Designing a minibinder for a DUF6678 family protein

The target was a DUF6678 family protein from Bacteroidota.

Target sequence: MNFERPVKIDQIDLFIKDRFSSSFMNNAKWEKLIDTITYSIEKTYIRYKLIYSDKIYDTYLYGTSDYKPFFEEPIFYKEVEWIEFPKEYKIQDKKYIHGNLIKGAQKTIFQNINDIEKIINEMGQFLIENNNSCLKLIAYR

Starting binder, 91 residues: SDIEELEEYAKKVYTVEGVEKFIKYAEKLLKKGIVKNDPELNDMVLHIKSLLIRHKKLLEPNDPDNKEWIELYVKTIKNQAKLLVEEMKKQ

Co-folded model of the target and the binder:
Amino acid sequence: MNFERPVKIDQIDLFIKDRFSSSFMNNAKWEKLIDTITYSIEKTYIRYKLIYSDKIYDTYLYGTSDYKPFFEEPIFYKEVEWIEFPKEYKIQDKKYIHGNLIKGAQKTIFQNINDIEKIINEMGQFLIENNNSCLKLIAYR
Amino acid sequence: SDIEELEEYAKKVYTVEGVEKFIKYAEKLLKKGIVKNDPELNDMVLHIKSLLIRHKKLLEPNDPDNKEWIELYVKTIKNQAKLLVEEMKKQ
């Protein structure tokens, strides 16, 4: 089911109230979660869903240098329905050879989702589900 | 250097003029060999340009109701500019 993103912030709050029974996150919990993960792990891959549609997005959370973690798109924390940490994901190698784009083989990258789960559980109480292939953190249900 | 220019442009995204100058700079970067020939850098600059164009549309009405959205875009653009700088340093 796909809805347009509201223009005003308080309309986002009404959308949430109309669609979900429970909320398990707030801005402080999101900030602590992202800060702690990026402090502990240099690069983490996530998939996420916004409250408005069934579309699944992906991004990296980085914790190197002065870069602080944030979504690649201008998304308020309250707009995130859930995130997930897959045990594995694929990337496409790309190279330029003599000015031409050459796509290389796909590579599979692995993440230790049990370690991520331990990090999350040490921070406090979060609604998480681990099915051994993916660790999911739920903001609304 | 391009790193120094990116850092300076990221400070100026609170005005339509600053955003317009950053967009023109992003277009200039896309033509440089180091960006043009690196698919990751190219995608990152295109993404920043896309953010800047949308951000400009939020800034142009000078509407106080857009304040929270504007602040979110500024934070997003600054973070993506920092990521681009870090990636360029790996060259």

All structures and outcomes here came from a predictive model rather than measurement, and real binding may differ.

1. We began with L51→R + E68→D. The binder's L51, in helix 4, rested on target P74, and E68, in helix 5, on target I9. In the model, this left the binder far worse at binding, so the starting design remained our reference. D68 touched target I9 and F76. R51 bonded to target E73 and the E72 backbone, but binder H47 lost its hydrogen bonds to both, suggesting that arginine displaced a useful neighbor.

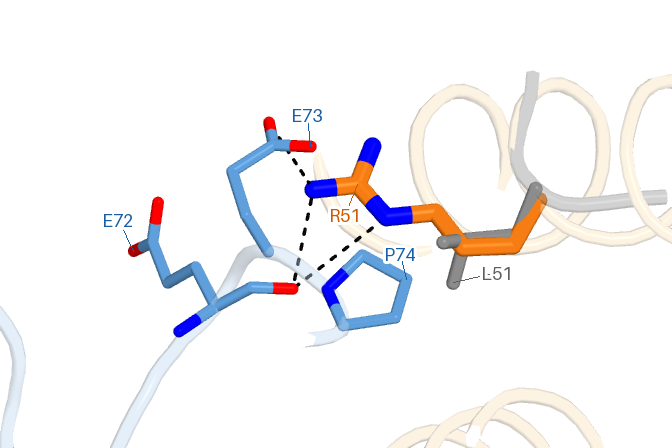
L51→R near target E72, E73 and P74, with the old side chain gray, the new one orange and target residues blue. The close-ups each come from a single predicted structure, whose polar contacts are dashed; the text goes by what most predictions agree on, which may be fewer bonds.

2. Next came L51→M + R54→Y + D65→F. Besides L51's contact with target P74, this involved salt bridges from R54 to target E73 and from D65 to target K8. Predicted affinity fell sharply. The model could not place the binder reliably, so we had no new contacts to read. Removing both charge pairs may have been responsible.

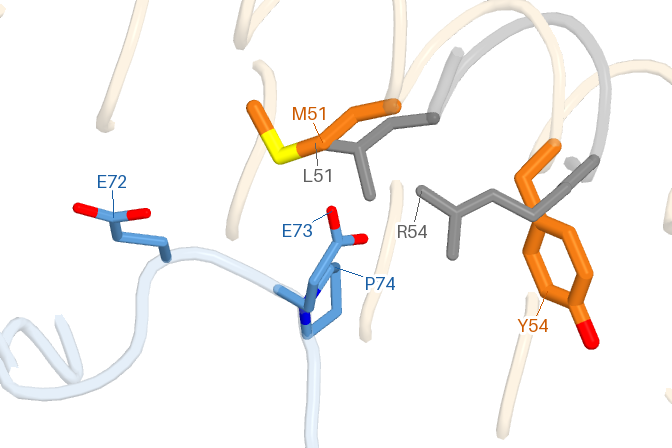
L51→M + R54→Y near target E72, E73 and P74.

3. In R54→P + E68→D, the outgoing residues were the partners of target E73 and I9. The modelled hold became much looser. D68 again touched target I9 and F76, while P54 made no lasting contact. Proline cannot form a salt bridge and lacks the backbone hydrogen a helix needs, so it probably also disturbed helix 4.

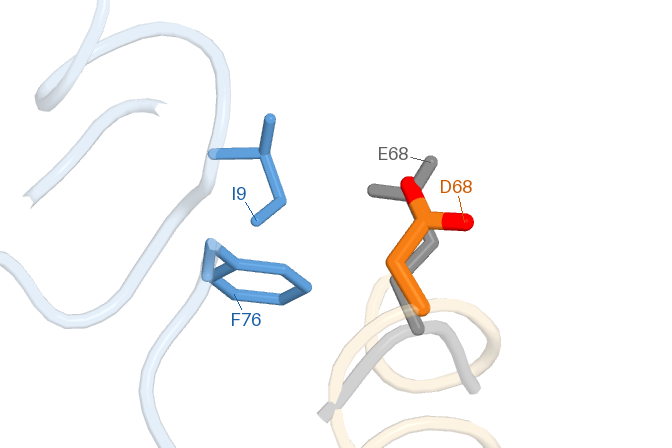
E68→D near target I9 and F76.

4. K82→M + E86→H changed helix 5, where K82 grazed target D66 and Y67, and E86 grazed target S65. The predicted outcome was an improvement, and this became the reference. M82 lay against target Y67 and H86 against target T64. Either contact could have helped, as could removing an acid near target D66. Binder E7, however, now sat close to that same negative charge.

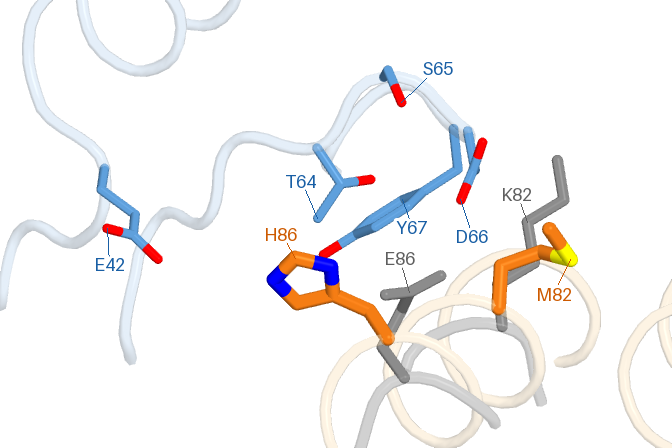
K82→M + E86→H near target E42, T64, S65, D66 and Y67.

5. Then we had D65→W + L72→D + N79→I, all in helix 5. D65 paired with target K8, L72 nestled against target P74, I75 and F76, and N79 touched target Y67. These replacements greatly reduced predicted affinity, and no trustworthy binding arrangement emerged. Putting aspartate against a hydrophobic patch was a likely cause, since burying a charge costs it its surrounding water.

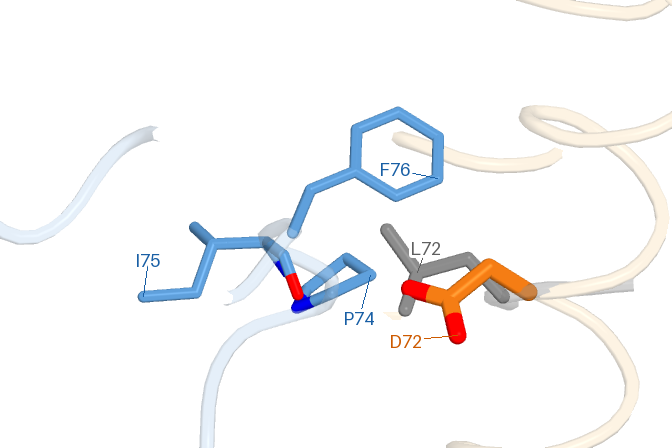
L72→D near target P74, I75 and F76.

6. Consider H47→Y + L83→Y. H47 hydrogen-bonded to target E73 and the E72 backbone, while L83 touched target Y62 and Y67. The computed verdict was strongly destabilizing for binding. Both tyrosines kept those partners, but binder N37 and P39 lost contacts with target K94, K95 and Y96. Perhaps the larger rings shifted the binder away from that strand.

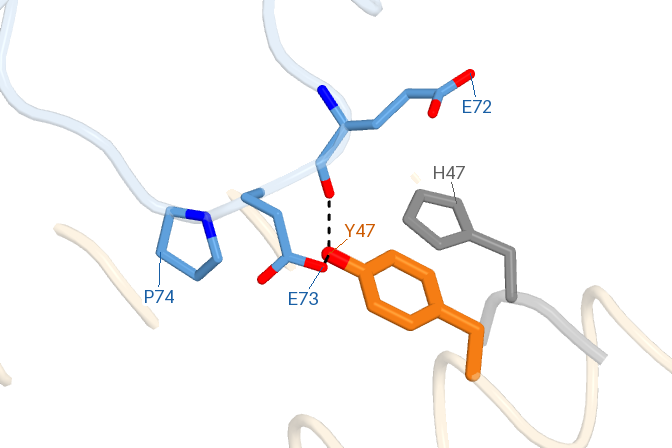
H47→Y near target E72, E73 and P74.

7. We turned to E7→K + K21→E + M82→G. E7, in helix 1, faced the like charge of target D66; K21, in helix 2, had no regular partner; and M82 leaned on target Y67. In the model, the variant appeared to bind better, and it became the reference. K7 formed a salt bridge with target D66, as did binder K89. E21 stayed clear of the target, G82 only brushed target T64 and Y67, and binder L72 and N79 gained target F70. Turning repulsion into attraction plausibly helped outweigh the loss of the D65 bridge and H86's contact, though no replacement was isolated.

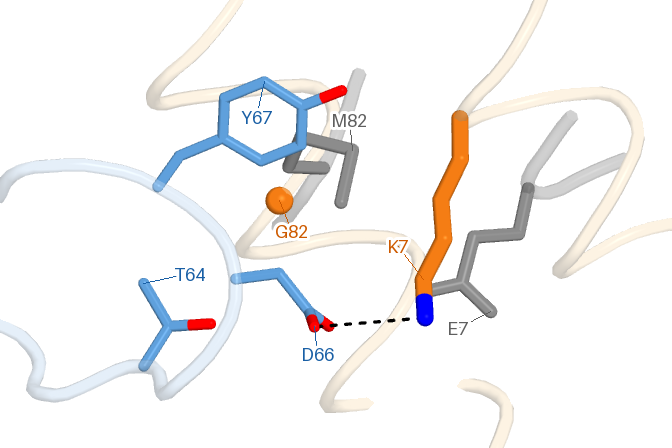
M82→G + E7→K near target T64, D66 and Y67.

8. In I53→E + G82→H, I53 of helix 4 had no steady partner, and G82 skimmed target T64 and Y67. Predicted affinity decreased. E53 found no partner either. H82 met target Y67, but binder K78 lost that ring and N79 lost target F70. The added bulk may have pushed its neighbors aside, or the new charge may have unsettled the binder's fold.

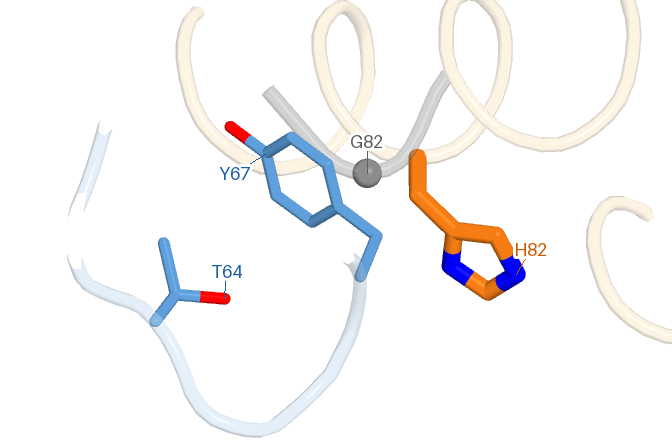
G82→H near target T64 and Y67.

9. R54→Y + G82→E replaced the arginine paired with target E73 and that same glycine. The computed grip was far looser. Y54 made no consistent contact. E82 reached target Y67, while binder L72 and K75 left target F70. The missing salt bridge and an acid near target D66 were both plausible costs.

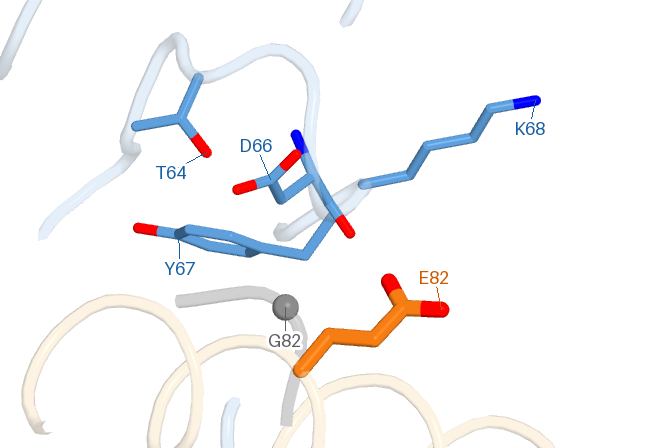
G82→E near target T64, D66, Y67 and K68.

10. With K75→Y + N79→V, we changed two residues touching target F70. K75 also made a salt bridge to target E31 and a hydrogen bond to target Y77, while N79 bonded to the backbone of target K68. Binding was predicted to decline. Y75 kept target F70 and took over the backbone bond, and V79 touched target Y67. Neither replaced lysine's links to target E31 and Y77, which probably mattered.

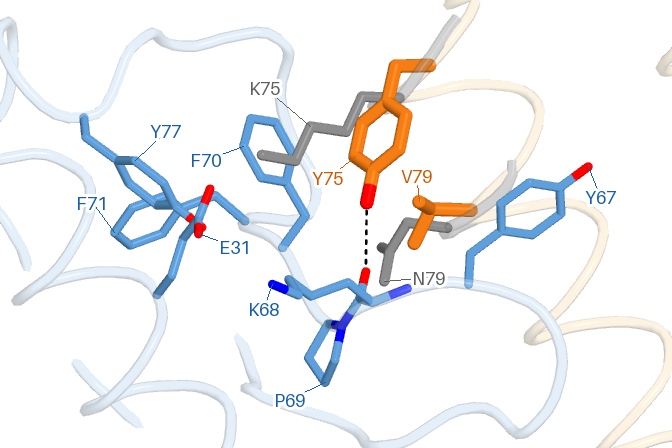
N79→V + K75→Y near target E31, Y67, K68, P69, F70, F71 and Y77.

11. Next was K36→F + L83→V. The backbone of K36, in helix 3, hydrogen-bonded to target Y96, and L83 rested against target Y62. The pair lowered expected affinity. F36 had no persistent contact. V83 still reached target Y62, but binder N79 lost its bond to the target backbone and K89 its salt bridge. Small shifts in how the binder sat may have undone these polar links.

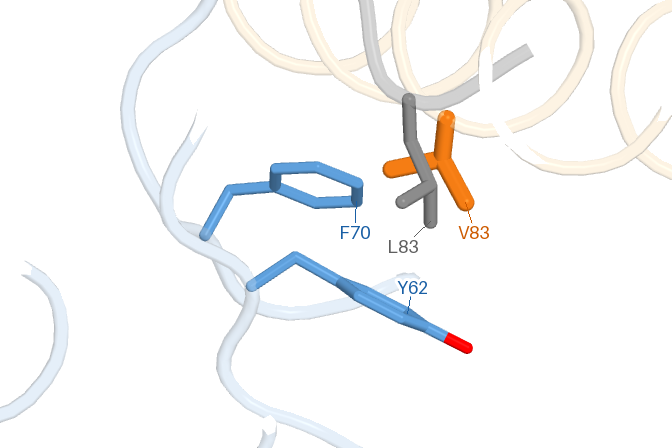
L83→V near target Y62 and F70.

12. In R54→S + L83→F + V85→K, R54 paired with target E73, L83 touched target Y62, and V85 lay just within reach of target D66. The model judged this destabilizing for binding. Neither S54 nor K85 held a partner, and F83 traded target Y62 for Y67. Binder L72 and K75 also lost target F70. Once more, the missing arginine was a likely contributor.

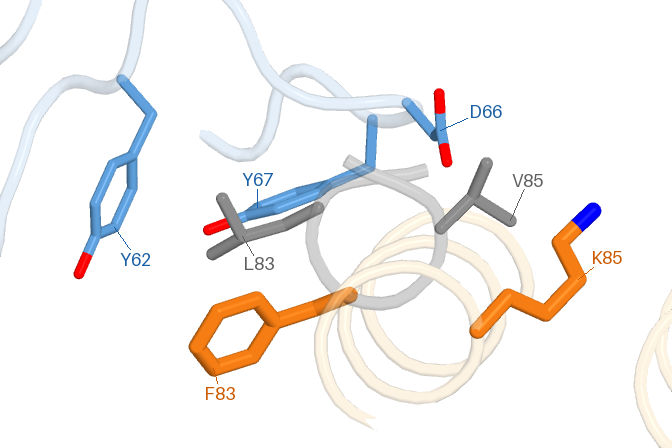
L83→F + V85→K near target Y62, D66 and Y67.

13. L83→F + E87→D changed two residues facing target Y62, L83 firmly and E87 only faintly. In the model, the binder appeared worse at binding. D87 remained peripheral, while F83 spread across target Y62, Y67 and P69. But binder K78 lost target Y67 and K89 lost target D66, so the ring may have gained its contacts at their expense.

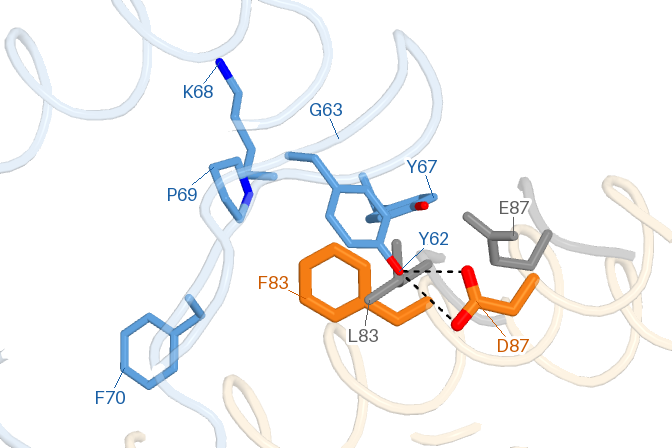
L83→F + E87→D near target Y62, G63, Y67, K68, P69 and F70.

14. Then came P39→E + T76→V + G82→K. P39, in helix 4, sat against target K94, Y96 and L101; T76 lay along target E72, E73 and P74; and G82 skimmed target T64 and Y67. Predicted affinity dropped steeply. E39 lost target L101, V76 lost target E72, and K82 merely grazed target D66. With binder L72 and K75 also leaving target F70, the fit seemed to suffer in several places.

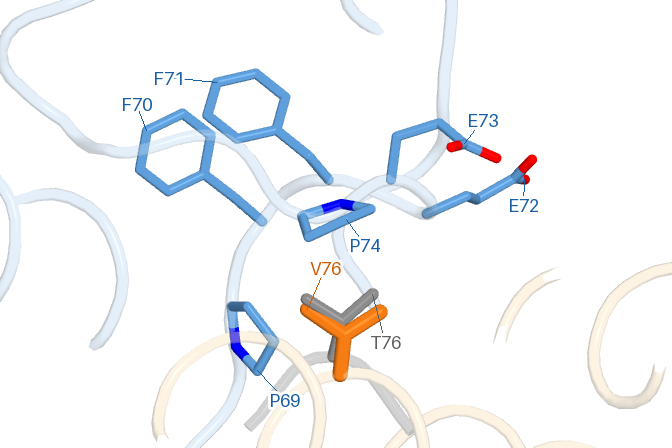
T76→V near target P69, F70, F71, E72, E73 and P74.

15. L51→V + Y73→L replaced two residues that met target P74 from helices 4 and 5. The predicted hold was much weaker. L73 still touched the proline, but V51 no longer did, and binder H47 stopped resting against target E73. The smaller side chains probably left the proline less snugly enclosed.

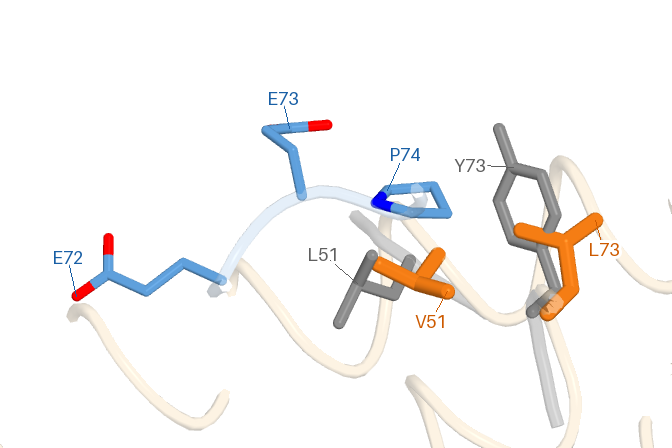
L51→V + Y73→L near target E72, E73 and P74.

16. In K7→I + K36→Q + K75→S, K7 paired with target D66, K36's backbone bonded to target Y96, and K75 engaged target E31, F70 and Y77. The computed outcome was a decline in binding. I7 and S75 had no steady contacts, and Q36 only brushed target Y96. Giving up both salt bridges was a likely reason.

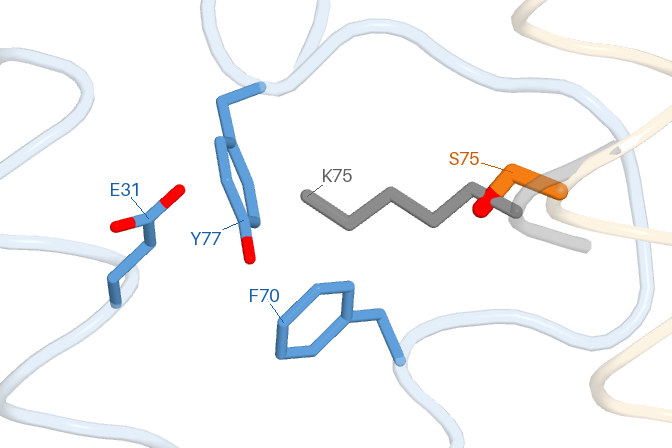
K75→S near target E31, F70 and Y77.

The best design was therefore variant 7, predicted to bind far better than the start and with a confidently modelled interface. It carried E7→K + K21→E + K82→G + E86→H.

Final binder: SDIEELKEYAKKVYTVEGVEEFIKYAEKLLKKGIVKNDPELNDMVLHIKSLLIRHKKLLEPNDPDNKEWIELYVKTIKNQAGLLVHEMKKQ

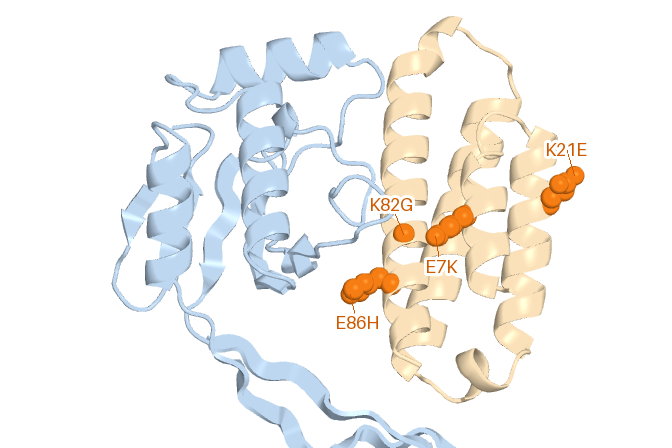
The final complex, with the target pale blue, the binder pale orange and side chains differing from the start as orange spheres.

So what did this target want? Replacements always came in groups, so lessons about single positions remain inferences. The predictions favored a hydrophobic center, with binder L51, L72, Y73 and T76 around target P74, and L72 extending to target F70, I75 and F76. Binder W69, never replaced, covered target V7, I9, I12 and F76. Toward the edges, compact nonpolar side chains suited: binder P39 against target Y96 and L101, and L83 against target Y62.

Around that center, the predictions favored positive side chains facing the target's acids: binder R54 for E73, K75 for E31, K7 and K89 for D66, and K90 for E42. Binder H47 and N79 supplied hydrogen bonds to the backbone of the target's loop.

The model argued against acids near target D66, charge at binder positions 51 or 72, proline within helix 4, smaller side chains around target P74, and giving up R54 or K75. Aromatic replacements at binder positions 47 and 83 appeared only in poorer variants, and glycine sufficed at 82. An extra contact was often no gain when established ones were lost alongside it.